The starting design is a nanobody set against an HPF/RaiA family ribosome-associated protein from Gammaproteobacteria.

Target sequence: MMKIDIQYSIGGLGHTSEADIERRLILALSKVEPHISSIIFIISQIEKNDGHLYQHCSLTISLNRIPDILIEETQKGLNSAINRVIQKATRIISRKILLGKGEGL

Starting nanobody: QVQLVESGGGLVQAGGSLRLSCAASGATVSDLSMTWFRQAPGKEREFVAAVSGIGGATTYLPSVKGRFTISRDNAKNTVYLQMSSLKPEDTAVYYCGGKRIRGSRTGSGQYYWGQGTQVTVSS

All structures here are predicted, and every outcome is computed from them rather than measured. Numbering runs sequentially along each chain, not by an antibody scheme.

The nanobody lies across the target's strands. Its Ser33 and Thr35 (CDR1) hydrogen-bond to target Asp5 and Gln7 respectively, while CDR2 covers target Lys3, Asp5, Ile40 and Ile42. In CDR3, Lys99 pairs with target Glu18 and Tyr111 rests on target Tyr8. Framework residues Phe37, Phe47 and Trp113 extend the interface. Each variant is built on and compared with the baseline, the best design so far.

## Variant 1: S33K, Y111E

The pair S33K and Y111E is strongly disfavored by the calculation. In the baseline, Ser33 hydrogen-bonds to target Asp5 and Tyr111 to the backbone of target Tyr8. The variant has no reliable placement, so the cause is uncertain: lysine may crowd a small site, or glutamate may be repelled by target Glu18.

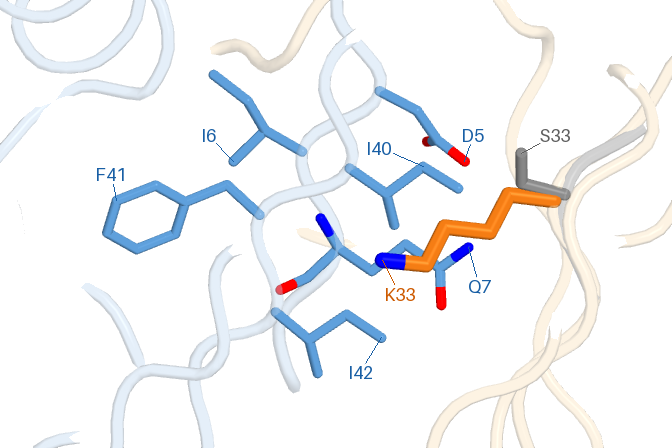
S33K overlaid on the baseline pose, with the old side chain gray, the new one orange, and target residues including Asp5 and Gln7 blue. Here and below, any dashes link polar atoms that lie close in one sampled model; a bond that most other predictions lack is treated as absent in the text.

## Variant 2: I54E, G103W

With I54E and G103W, predicted affinity falls. Ile54 in CDR2 lies against target Lys3, Asp5 and Ser38, while Gly103 in CDR3 grazes target Met1. No dependable pose emerges. An acid beside target Asp5 or lost glycine flexibility could each be responsible.

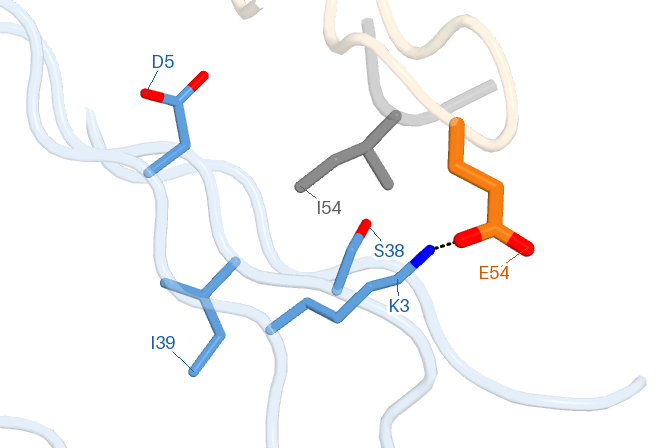
I54E beside target Lys3, Asp5 and Ser38.

## Variant 3: T59N, Y111K

Together, T59N and Y111K are predicted to be harmless but bring no gain, so neither is kept. Asn59 in CDR2 retains threonine's contact with target Ile42 and adds hydrogen bonds to target Ser58 and Thr60. Lys111 preserves the contacts with target Tyr8 and bonds to target Gln7. Extra surface hydrogen bonds may merely replace bonds to water.

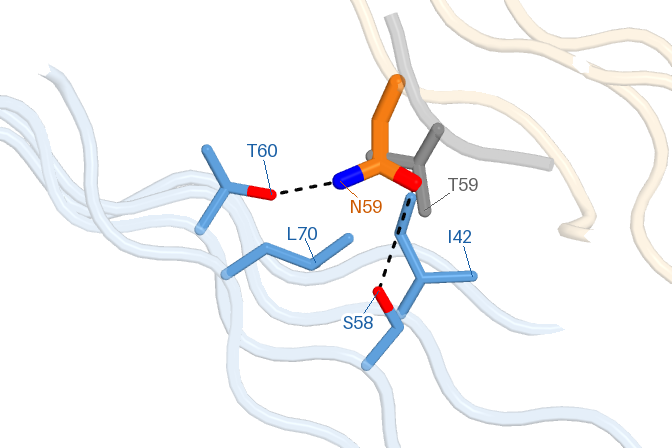
T59N near target Ile42, Ser58 and Thr60.

## Variant 4: G103S, Y111F

The calculation disfavors G103S with Y111F. These CDR3 swaps add a side chain near target Met1 and remove the hydroxyl from the ring lying on target Tyr8. Without a trustworthy pose, contacts cannot explain the loss.

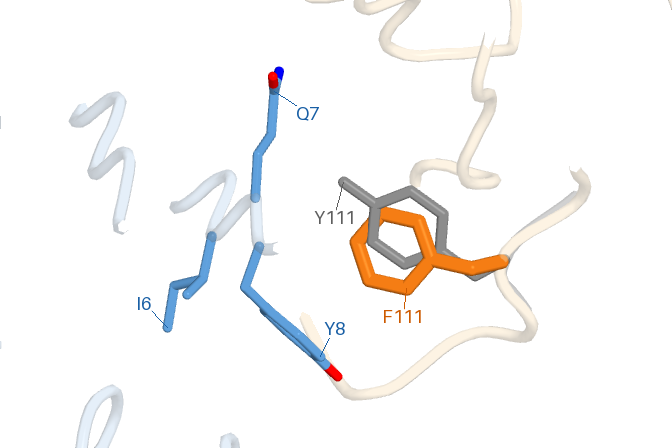
Y111F alongside target Ile6, Gln7 and Tyr8.

## Variant 5: S33V, I54L

Combining S33V and I54L is predicted to be harmful. Val33 lacks the hydroxyl that bonds to target Asp5, and Leu54 changes the shape presented to target Lys3 and Asp5. Either might matter, but the modelled complex is too uncertain to tell.

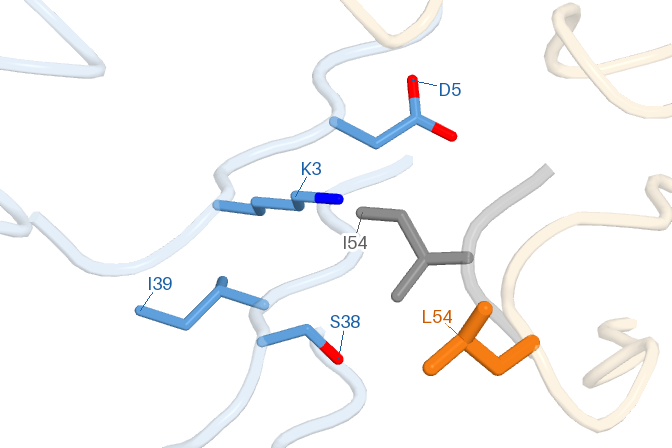
I54L overlaid on the baseline pose near target Lys3, Asp5 and Ser38.

## Variant 6: Y111R

Y111R alone leaves predicted affinity about level and is not retained. Like tyrosine, Arg111 leans on target Tyr8, and it also reaches target Glu18 and the Ile6 backbone. Binder Lys99 loses its own bond to that backbone, suggesting that the two basic side chains compete for one site.

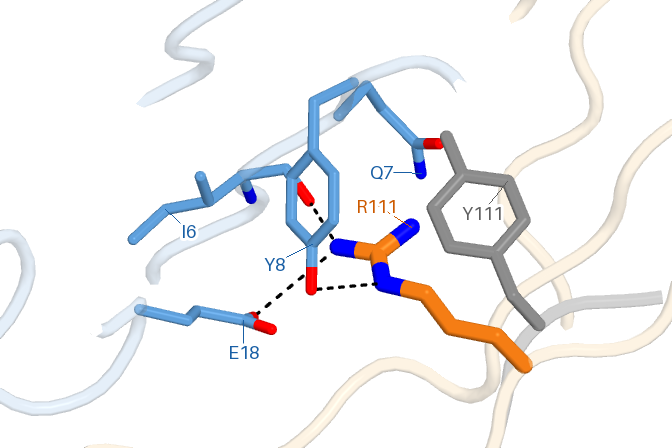
Y111R among target Ile6, Tyr8 and Glu18.

## Variant 7: A50L

Predicted affinity rises sharply with A50L. Ala50 in CDR2 hardly reaches target Gln7 and Ile42, whereas leucine settles against both and against target Ile40. Binder Thr35 and Tyr111 also gain contacts with target Gln7. Leucine probably fills a gap over the hydrophobic strand surface, shielding it from water. This variant becomes the baseline.

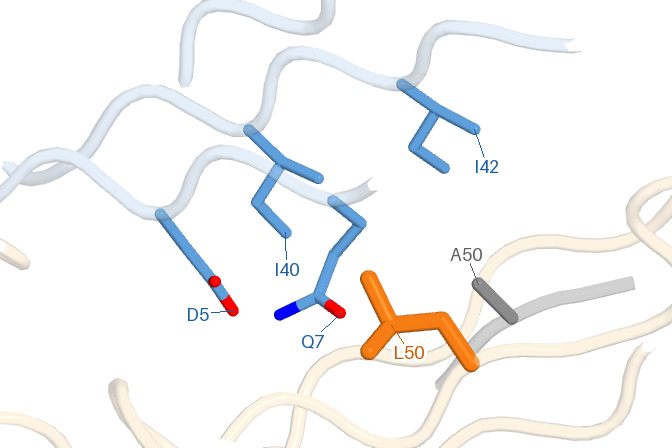
A50L facing target Gln7, Ile40 and Ile42.

## Variant 8: L50S, Y111N

L50S with Y111N is predicted to be very harmful. Ser50 only brushes target Gln7 and Ile42, and Asn111 gives up tyrosine's hydrogen bonds and most of its contact with target Tyr8. Both side chains appear too short, though their shares of the loss cannot be separated.

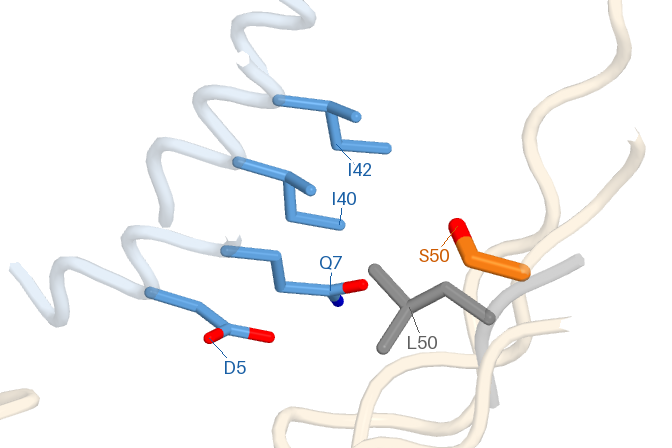
L50S opposite target Gln7, Ile40 and Ile42.

## Variant 9: L50V, T106Y

Predicted affinity drops when L50V accompanies T106Y. Val50 still meets target Gln7 but falls short of the two isoleucines that leucine reaches. In CDR3, Thr106 rests on target Asp5, while Tyr106 finds no lasting partner. Either loss could contribute.

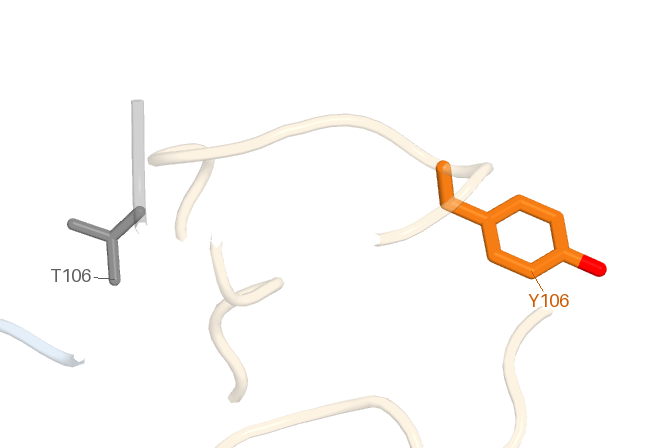
T106Y with the baseline binder overlaid on the variant's pose, and no target residue near enough to draw.

## Variant 10: T106Y

On its own, T106Y is also disfavored by the calculation. The contact with target Asp5 again disappears, and binder Leu50 slips off target Ile40. A large ring seems ill suited to threonine's place. Since this swap suffices for a loss, the cost of valine in the previous variant remains unclear.

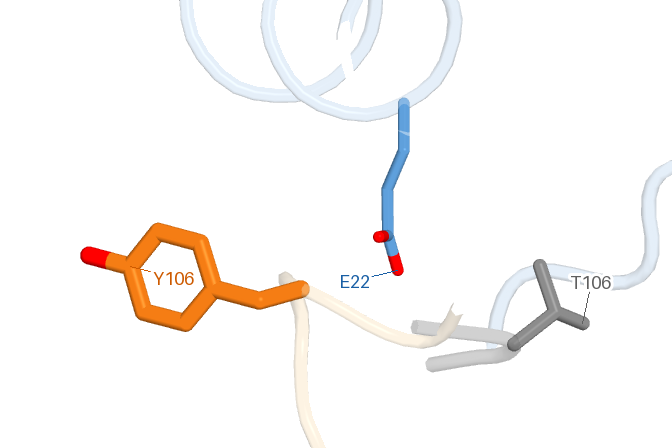
T106Y and target Glu22, with the baseline binder overlaid on the variant's pose.

## Variant 11: S33M, I54K

S33M plus I54K sends predicted affinity steeply down. Ser33 and Ile54 both contact target Asp5 in the baseline, and the variant cannot be placed reliably. Methionine removes the hydroxyl and adds bulk, while lysine may be repelled by target Lys3.

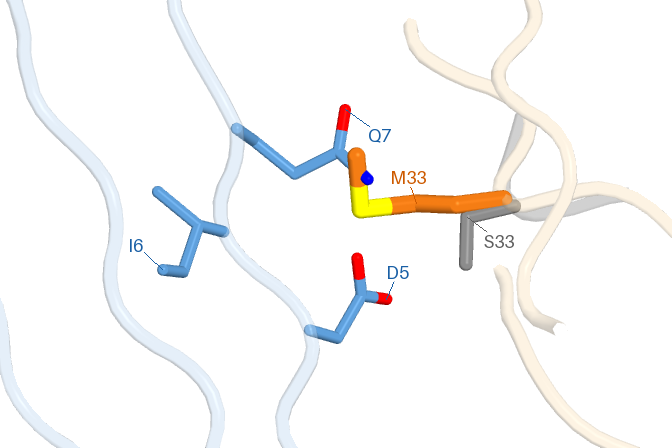
S33M overlaid on the baseline pose by target Asp5, Ile6 and Gln7.

## Variant 12: S104R, Y111R

S104R and Y111R together are predicted to be helpful, and both enter the baseline. Arg104 in CDR3 keeps serine's contact with target Lys3 and its backbone bond to target Ile4, then adds packing and a hydrogen bond at target Met1. Arg111 holds target Tyr8 but loses tyrosine's contacts with target Gln7. The earlier neutral result for Y111R points toward Arg104 as the contributor, although that comparison uses a different baseline.

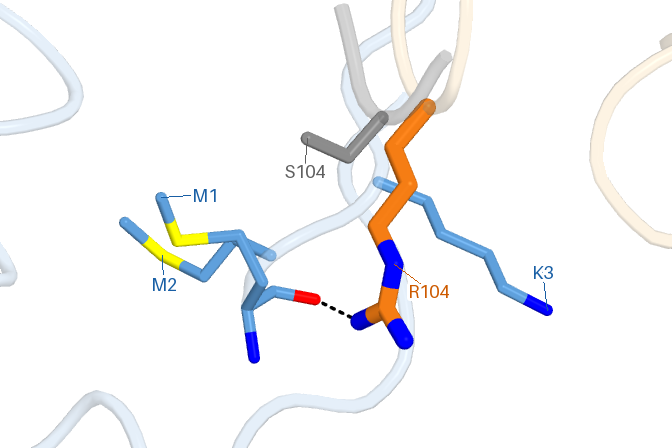
S104R next to target Met1, Met2 and Lys3.

## Variant 13: T59M, G107R

T59M paired with G107R lowers predicted affinity. Met59 sits on target Ile42 as threonine does, and Arg107 in CDR3, like glycine, scarcely meets target Glu18. Meanwhile, binder Arg104 loses its hold on target Lys3 and Ile4, which suggests a shifted loop.

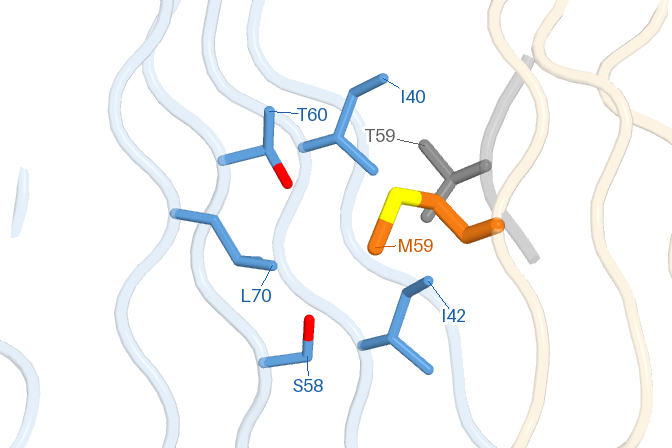
T59M near target Ile40, Ile42 and Thr60.

## Variant 14: T59Y, G107R

T59Y with G107R is predicted to be harmful. Tyr59 spreads from target Ile42 onto Ile40 and Thr60, but binder Leu50 loses target Ile40, and binder Thr106 loses target Asp5 and Ile6. Arg107 still forms no salt bridge. Both G107R variants shed CDR3 contacts, making that swap a suspect, though it is not isolated.

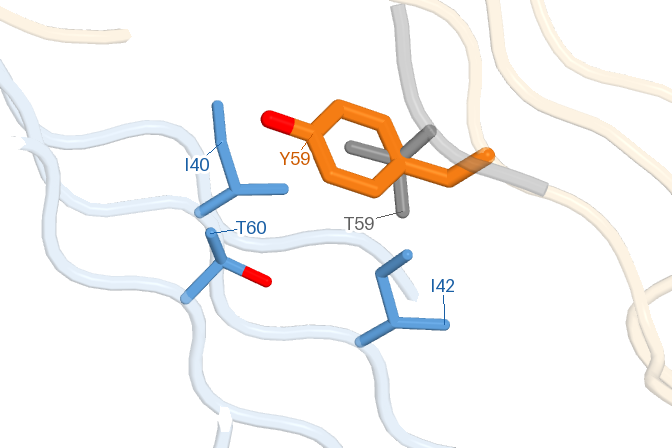
T59Y beside target Ile40, Ile42 and Thr60.

## Variant 15: K99A, R104K

The calculation favors K99A with R104K, and both are carried forward. Ala99 gives up lysine's bonds to target Glu18 and the Ile6 backbone, and binder Arg111 takes over both while releasing the backbone of target Tyr8. Lys104 keeps target Lys3 and Ile4 but leaves Met1. Binder Arg105 trades a salt bridge with target Glu22 for a bond to the backbone of target Met2. Relieved competition between binder positions 99 and 111 is plausible, but neither swap can be credited alone.

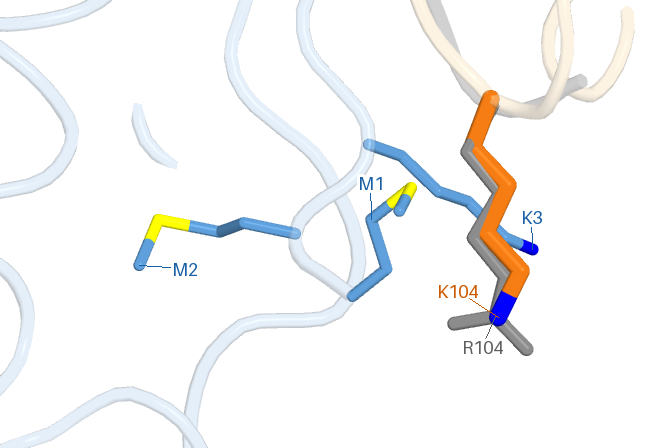
R104K alongside target Met1, Met2 and Lys3.

## Variant 16: K104S, R111Y

Predicted affinity falls a long way with K104S and R111Y. The swaps shorten the side chain lying on target Lys3 and remove the arginine paired with target Glu18, and no convincing pose remains. Ser104 and Tyr111 are tolerated in variant 7, which still has Lys99, so the likely problem is leaving target Glu18 without a positive partner.

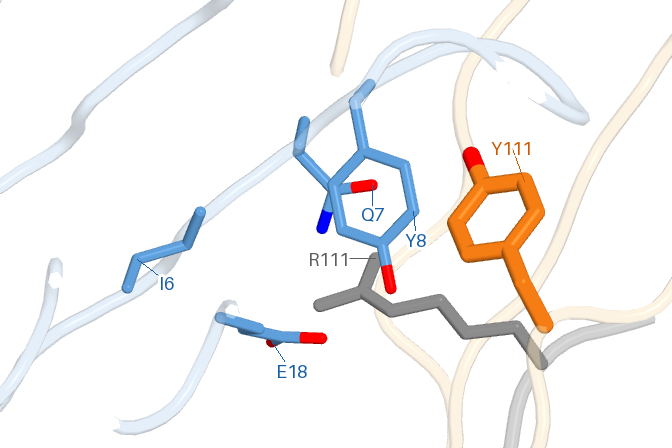
R111Y overlaid on the baseline pose near target Ile6, Tyr8 and Glu18.

## Variant 17: S33E, T35V

S33E with T35V is heavily disfavored by the calculation. Glutamate replaces the hydroxyl bonded to target Asp5 with a like charge, and valine removes a polar group beside target Gln7. Repulsion is a reasonable guess, but the pose is too uncertain to confirm it.

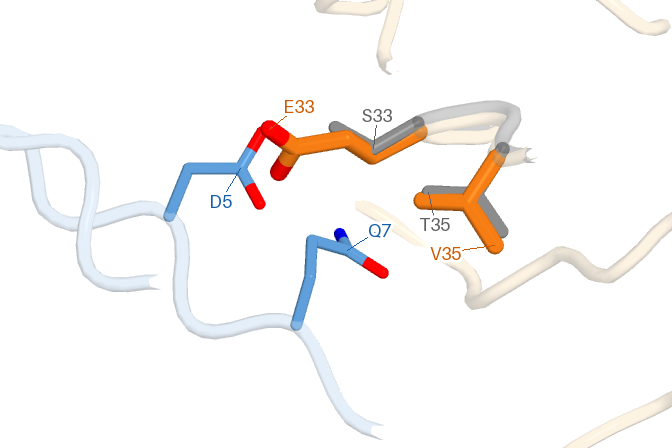
S33E and T35V overlaid on the baseline pose by target Asp5 and Gln7.

## The resulting design

The best design is variant 15, which carries A50L, K99A, S104K and Y111R. Its predicted affinity is far above the start's, and its interface is modelled with confidence.

Final nanobody: QVQLVESGGGLVQAGGSLRLSCAASGATVSDLSMTWFRQAPGKEREFVALVSGIGGATTYLPSVKGRFTISRDNAKNTVYLQMSSLKPEDTAVYYCGGARIRGKRTGSGQRYWGQGTQVTVSS

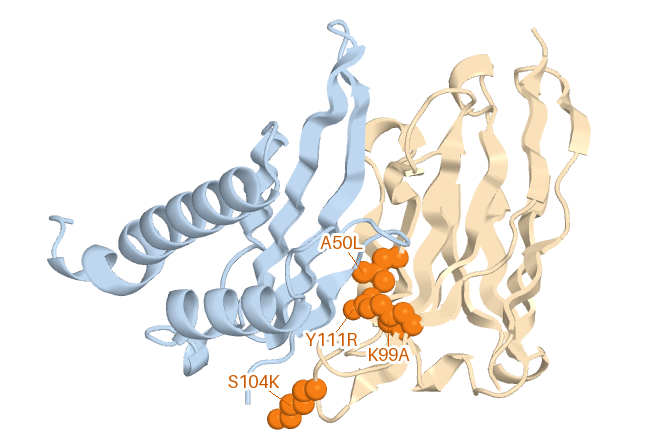
The final complex, with the target pale blue, the binder pale orange, and side chains that differ from the start as orange spheres.

The predictions favor a binder that covers the target's hydrophobic strand face and hydrogen-bonds along its first strand. The clearest preference is leucine at binder position 50, long enough to reach target Gln7 and Ile40, with binder Phe47 and Thr59 covering target Ile42. Framework Phe37 and Trp113 hold the target loop around Tyr8.

In CDR3, the predictions favor a long basic side chain at 104, compact threonine at 106, and a positive partner for target Glu18, best supplied here by Arg111 alongside a small Ala99.

The calculation argues against tyrosine at binder position 106 and against shrinking 50 and 111 together. Every variant that replaces binder Ser33, Ile54, Gly103 or Gly107 is also disfavored. That evidence comes from paired swaps, but it supports keeping both glycines, along with a small hydroxyl at 33 and isoleucine at 54 around target Asp5.